Mutations in an antibody Fv designed against a HicA family toxin

The chosen site on this type II toxin-antitoxin HicA family toxin, from a Chloroflexota bacterium, posed a problem of mixed chemistry. Several acidic side chains and a lysine lay among small hydrophobic patches, so a binder had to cover nonpolar surface while finding partners for exposed charges.

Target: MPRRPRVTGRKVAKVLEKAGFILSRTRGSHHIYRHPESGRRVTVPVHRGRIIPPGTLANILRQAGLNWEDFEGLL

Starting design: VH: EVQLQESGPGLVQPSQSLSITCTVSGFSLSEYHVHWVRQSPGKGLEWLGVIGPSGFEKYNAAFISRLSISKDNSKSQVFFKMNSLQTNDTAIYFCVRGVSLLDKISYWGQGTLVTVSA VL: DVLMTQTPLSLPVSLGDQASISCRSSQTLVSSDGKGYLEWYLQKPGQSPKLLIYKLSNRFSGVPDRFSGSGSGTDFTLKISRVEAADLGVYYCFQNRRLPYTFGGGTKLEIK

Here is the predicted structure of the unmutated complex.
Amino acid sequence: MPRRPRVTGRKVAKVLEKAGFILSRTRGSHHIYRHPESGRRVTVPVHRGRIIPPGTLANILRQAGLNWEDFEGLL
Amino acid sequence: EVQLQESGPGLVQPSQSLSITCTVSGFSLSEYHVHWVRQSPGKGLEWLGVIGPSGFEKYNAAFISRLSISKDNSKSQVFFKMNSLQTNDTAIYFCVRGVSLLDKISYWGQGTLVTVSA
Amino acid sequence: DVLMTQTPLSLPVSLGDQASISCRSSQTLVSSDGKGYLEWYLQKPGQSPKLLIYKLSNRFSGVPDRFSGSGSGTDFTLKISRVEAADLGVYYCFQNRRLPYTFGGGTKLEIK
Repeated sequence: MPRRPRVTGRKVAKVLEKAGFILSRTRGSHHIYRHPESGRRVTVPVHRGRIIPPGTLANILRQAGLNWEDFEGLL
Repeated sequence: EVQLQESGPGLVQPSQSLSITCTVSGFSLSEYHVHWVRQSPGKGLEWLGVIGPSGFEKYNAAFISRLSISKDNSKSQVFFKMNSLQTNDTAIYFCVRGVSLLDKISYWGQGTLVTVSA
Repeated sequence: DVLMTQTPLSLPVSLGDQASISCRSSQTLVSSDGKGYLEWYLQKPGQSPKLLIYKLSNRFSGVPDRFSGSGSGTDFTLKISRVEAADLGVYYCFQNRRLPYTFGGGTKLEIK
């Protein structure tokens, strides 16, 4: 398996913003993003200093419609 | 209806700064990106940079040392400032609405001609 | 930077002709999942560019179906099946896969 970037929820949220997502609401540690044109919604768990688990990150990218190349290019 | 309109100085002397205001309507700066593009006879169309909904900025590396983009969401205005202009900076400058860094730029302003002449 | 090379520089046509414009990129604009990061614009005299095609082959709202985009890897084509007077102007390709975003040099579609 190729290595995937180790990133925090905050870093993921910034990538989502670059990809056109906007913060819609916050429910505790869960930041909910929406894309105004595609209608996609993505929930990002944001915890102080925590790296998002790889499976969670893969799921976030799938919800956002981003491939790994897109994600890495927007870091 | 989506509209963008640039307002700039027209004539600038070499080594001076350029300021252009882009006024937008029909959409919110809290939801869309605004890109800056210029068009010149020597270099054609050039992408200069972008400001996003959250206020993040990205610049073409060739311009990053002298270009800044800012905005005021409540006034529906985006501000473009470029320092140290030279004659080869003569161009039509456009602001353009975009969806994201990886998706289409679709609605262009009319453009404003900036001439850099001694 | 991704270099975008358009051919031809000028394309003289008669009204009703089919036109074909080529764009080549110095790097692939198609990701491993098949997404294409290429757009086509038309700029008429005295106007700003207007989007025709995005994501390789999708027509933008209001663009007639006589416009079609295609391509793969580094080679891309815009076709116009029957040229009308409203189609005259300069066509640009544009890539948004890699910063800085870059445009082709333009192809002028003009009457013979």

All structures and effects on binding were estimates from structure prediction, and none was measured. Numbering runs sequentially along each chain; H: and L: mark the binder's heavy and light chains, and target residues have no prefix.

Initially, CDR-H2 faced E17, K18 and I22, while CDR-H3 packed against A19, D70 and L74 and formed salt bridges with E37. CDR-L1 hydrogen-bonded to G65, N67, E69 and D70. Each candidate was compared with the working design, the best found up to that point.

(1) The first candidate carried H:S100T + H:L102I. Relative to the starting design, its predicted affinity was greatly lowered. In CDR-H3, H:S100 had rested against A19, and H:L102 against D70 and L74. Both replacements branch close to the backbone and may have crowded the loop, but no reliable pose emerged to test this.

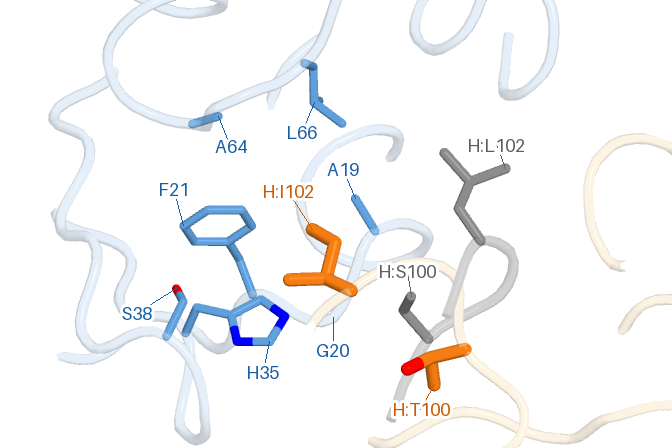
H:S100T + H:L102I laid onto the starting pose near A19, G20 and L66, with old side chains gray, new ones orange and target residues blue. Throughout, dashed lines are the polar contacts of just the one model drawn; some don't hold up in repeat predictions, and the text doesn't count them.

(2) Introducing L:S32G + L:Y37F gave looser predicted binding. These CDR-L1 mutations removed the hydroxyls that had hydrogen-bonded to E69 and D70, respectively. The candidate could not be placed with confidence, though leaving two carboxylates without their donors was a plausible cost.

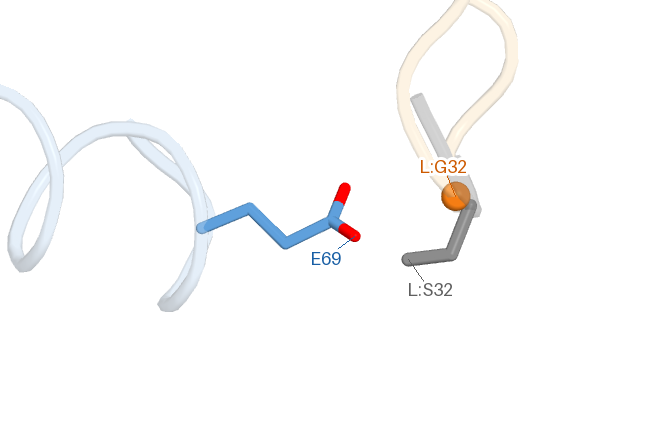
L:S32G beside E69.

(3) Swapped into the working design, H:S100G + H:D103T greatly boosted predicted binding. Where serine had packed on A19, H:G100 only grazed K18, A19 and G20. H:T103 brushed A19, whereas the aspartate had made no steady contact. H:V99 gained packing on H35, and H:Y32 shifted from E37 to P36. Glycine may have let CDR-H3 settle more comfortably, and removing a negative charge may have suited this acidic site, but the two effects were not separated. Both mutations entered the working design.

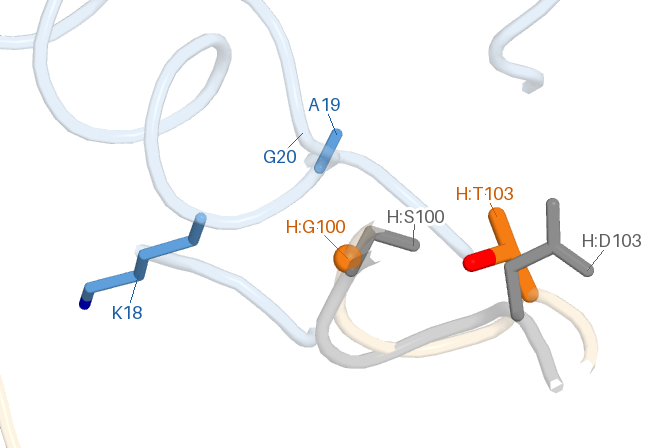
H:S100G + H:D103T beside K18, A19 and G20.

(4) When H:Y32I + H:V99S + H:L102K + L:K35T was introduced, the modelled complex was much weaker, and its geometry was uncertain. The three heavy-chain residues had packed on P36, on H35 and E37, and on D70 and L74, respectively. L:K35 had bonded to the G65 backbone and paired with D70. Trading hydrophobic side chains for polar ones while removing that lysine probably disturbed several anchors at once.

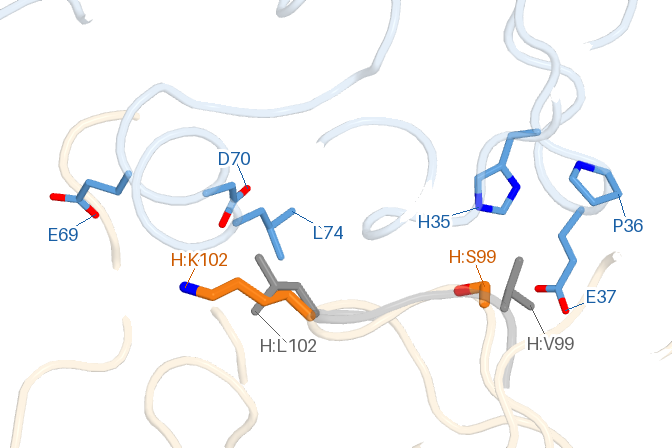
H:V99S + H:L102K near H35, P36, E37, D70 and L74.

(5) With H:E31V + H:P53A + H:K58L + L:Y101F engineered in, the binder was predicted to be a tighter partner. In CDR-H1, H:V31 packed on P36, replacing the glutamate's contact with I22 and salt bridge to R34. In CDR-H2, H:A53 lightly touched I22, which the proline no longer steadily reached. H:L58 made no steady contact but removed a positive charge near K18. Neither residue at L:101 engaged the target. Elsewhere, H:H33 gained a hydrogen bond to the E17 backbone and packing on K18, and H:S54 packed on E17. Better packing and less repulsion may together have outweighed the lost salt bridge. All four mutations were carried forward.

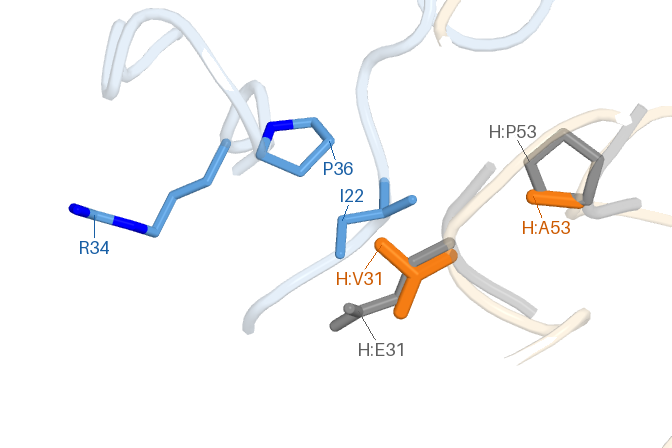
H:E31V + H:P53A near I22, R34 and P36.

(6) The next candidate carried H:V31T + H:K104R + L:S32A + L:Y37N. Its predicted affinity fell far below that of the working design. H:T31 still packed on P36, and H:R104 kept the salt bridge to E37. However, L:A32 could not hydrogen-bond to E69, and the shorter L:N37 lost both the bond to D70 and the packing against it. H:H33 exchanged its packing on K18 for a bond to that residue's backbone. As in candidate 2, the lost light-chain donors were the likeliest cause.

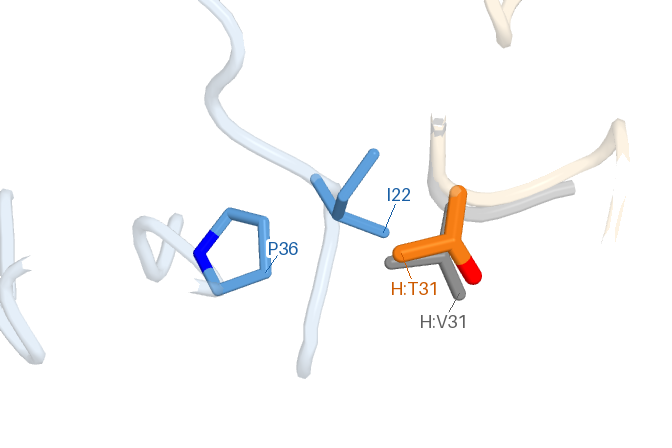
H:V31T near I22 and P36.

(7) Introducing H:S54N + H:G100T + L:S31P + L:Y37T gave much looser predicted binding, with no dependable pose. H:S54, L:S31 and L:Y37 had hydrogen-bonded to E17, N67 and D70, respectively. Proline cannot donate such a bond, and threonine has far less reach than tyrosine. H:T100 also added bulk where glycine had lain beside K18, A19 and G20. Any of these could have contributed.

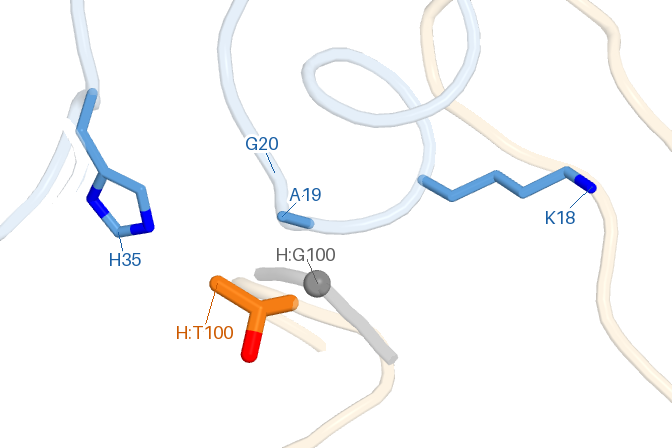
H:G100T laid onto the working design's pose near K18, A19, G20 and H35.

(8) Swapped into the working design, H:V31I + L:S31I + L:D33T + L:K35T impaired predicted binding. H:I31 preserved the packing on P36. L:I31 packed on N67 and E69, and L:T33 on N67, but both hydrogen bonds to N67 disappeared. L:T35 lost the lysine's bond to the G65 backbone. Nonpolar contact apparently could not replace hydrogen bonding along this polar loop.

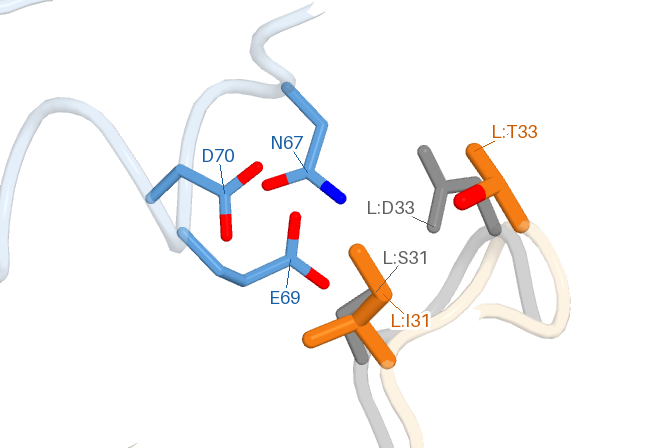
L:S31I + L:D33T near N67, E69 and D70.

(9) When H:G100F + L:S32V was introduced, the predicted complex was far weaker and could not be modelled reliably. Phenylalanine put a large ring where glycine had skimmed K18, A19 and G20, and valine removed the hydroxyl that had bonded to E69. Crowding and an unpartnered carboxylate were both reasonable explanations.

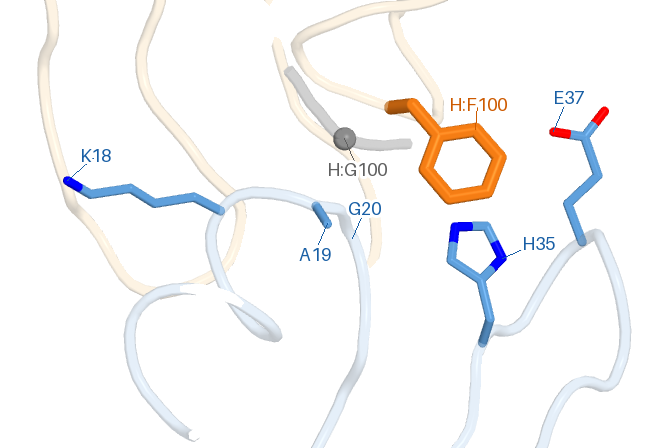
H:G100F near K18, A19, G20, H35 and E37.

(10) With H:S54Y + H:L101T + H:L102V + L:K35D engineered in, the binder was expected to be a much looser partner. No trustworthy pose was obtained. The two leucines had covered K18, D70 and L74, and smaller side chains probably covered them less well. Tyrosine may have been too large to copy the serine's bond to E17. Aspartate could not donate the lysine's bond to the G65 backbone and brought negative charge toward D70.

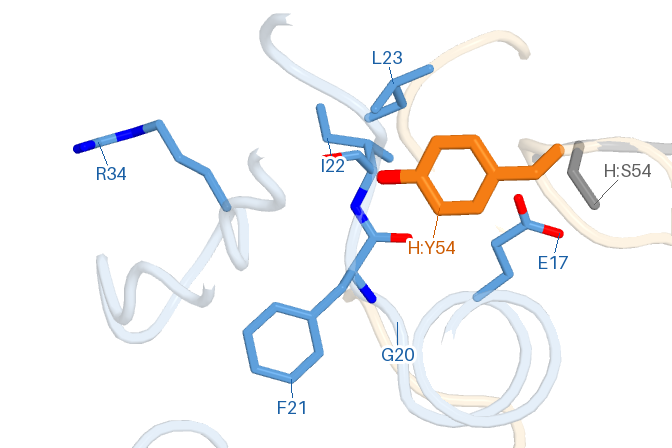
H:S54Y laid onto the working design's pose near E17, I22 and R34.

(11) Another candidate carried H:V31E + H:G100S + H:I105A + L:L99A. Its predicted affinity was sharply lowered. The two reversions restored earlier contacts: H:E31 left P36 for I22 and the R34 salt bridge, and H:S100 packed on A19. Meanwhile, H:V99 lost its packing on P36, and H:H33 bonded to the K18 backbone instead of packing on that residue. H:105 and L:99 had no steady target contact before or after, though the alanines might have weakened support for the loops. The result was consistent with a preference for H:V31 and H:G100 without isolating either.

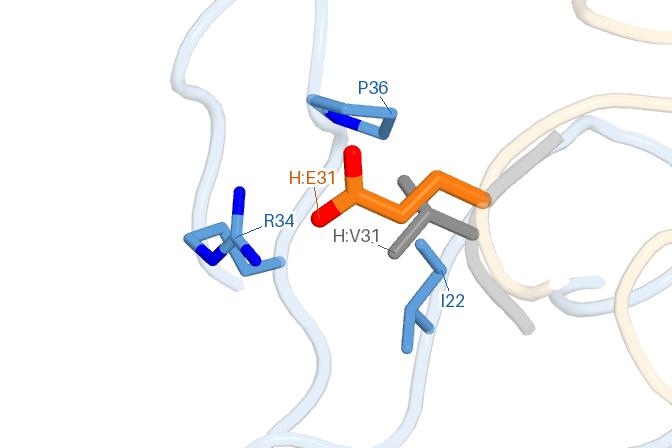
H:V31E near I22, R34 and P36.

(12) Introducing H:F56V + H:L102W gave far looser predicted binding and left the pose unresolved. Valine offered less surface than the ring that had packed on K18, while tryptophan may have overfilled the leucine's place against D70 and L74. Hydrophobic character alone seemed insufficient without a matching shape.

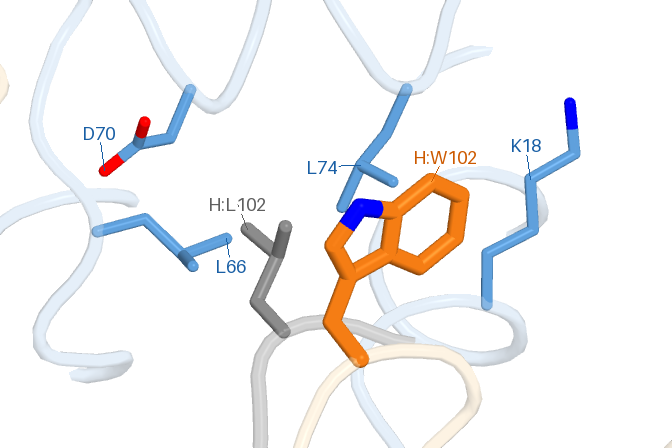
H:L102W laid onto the working design's pose near K18, L66, D70 and L74.

(13) Swapped into the working design, H:A53E + H:F56K severely impaired predicted binding. H:E53 packed on I22 more fully than alanine had, but sat close to the likewise negative E17. H:K56 gave up the ring's packing on K18 and approached the positive K14. H:S54 also lost its bond and packing with E17. Two pairs of like charges probably unsettled CDR-H2.

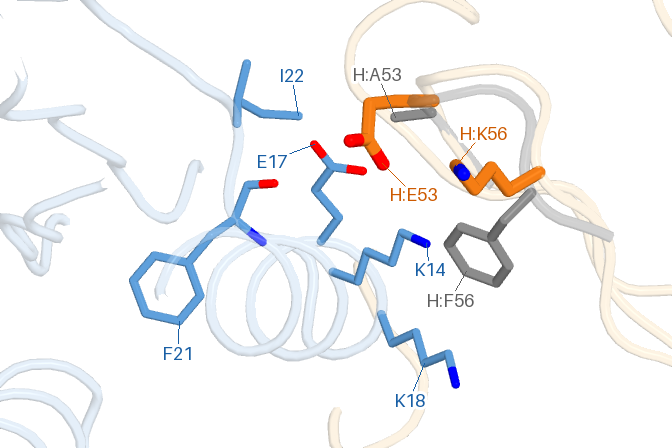
H:A53E + H:F56K near K14, E17, K18 and I22.

(14) When H:S54R + L:R97M was introduced, the computed complex was much weaker, with no convincing pose. L:R97, in CDR-L3, had only grazed E69, although its charge may have helped. Arginine at H:54 could in principle have paired with E17, but like asparagine and tyrosine, it may have been too large for the serine's niche.

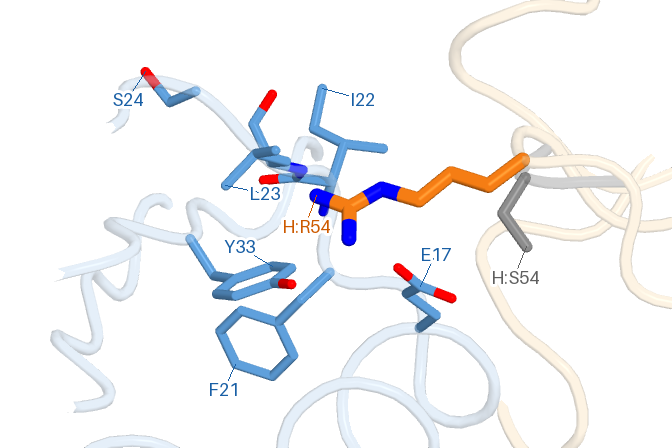
H:S54R laid onto the working design's pose near E17, F21 and I22.

(15) With H:L101Y + H:L102R + L:S31G + L:Y37I engineered in, the binder was predicted to be a far looser partner, and its placement was uncertain. Larger, more polar residues replaced the leucines that had packed on K18, D70 and L74, and the hydroxyls bonded to N67 and D70 were removed. Any attraction between H:R102 and D70 apparently failed to compensate.

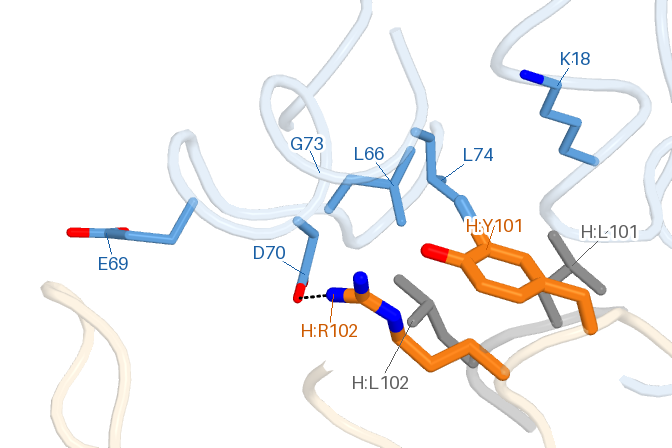
H:L101Y + H:L102R near K18, D70 and L74.

The best design overall was candidate 5, which combined H:E31V + H:P53A + H:K58L + H:S100G + H:D103T + L:Y101F. It was predicted to bind far better than the starting design, and its interface was modelled with moderate confidence.

Final design: VH: EVQLQESGPGLVQPSQSLSITCTVSGFSLSVYHVHWVRQSPGKGLEWLGVIGASGFELYNAAFISRLSISKDNSKSQVFFKMNSLQTNDTAIYFCVRGVGLLTKISYWGQGTLVTVSA VL: DVLMTQTPLSLPVSLGDQASISCRSSQTLVSSDGKGYLEWYLQKPGQSPKLLIYKLSNRFSGVPDRFSGSGSGTDFTLKISRVEAADLGVYYCFQNRRLPFTFGGGTKLEIK

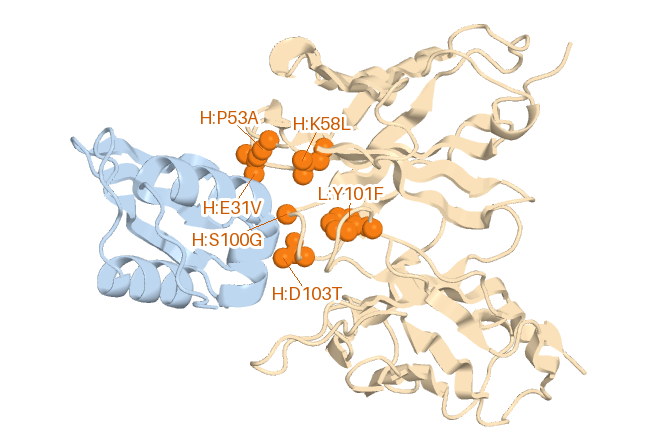
The final complex, with the target pale blue, the binder pale orange and side chains that differ from the start shown as orange spheres.

Because mutations were always tested in groups, preferences at single positions remained inferences. The predictions favored a hydrophobic CDR-H3, with H:V99 against H35, P36 and E37, glycine at H:100, and leucines at H:101 and H:102 covering L74. H:L101 also made a backbone hydrogen bond to K18, and the positive H:R97 and H:K104 paired with E37. Nearby, the favored arrangement had a small hydrophobic H:V31 on P36, H:H33 and the small hydroxyl-bearing H:S54 at E17, and an aromatic H:F56 on K18. CDR-L1 did best with its polar set intact: L:S31 and L:D33 for N67, L:S32 for E69, L:K35 for the G65 backbone and L:Y37 for D70. The predictions argued against adding bulk at H:54 or H:100, replacing the two leucines, trading light-chain hydrogen bonds for nonpolar contact, and placing like charges beside K14, E17 or K18.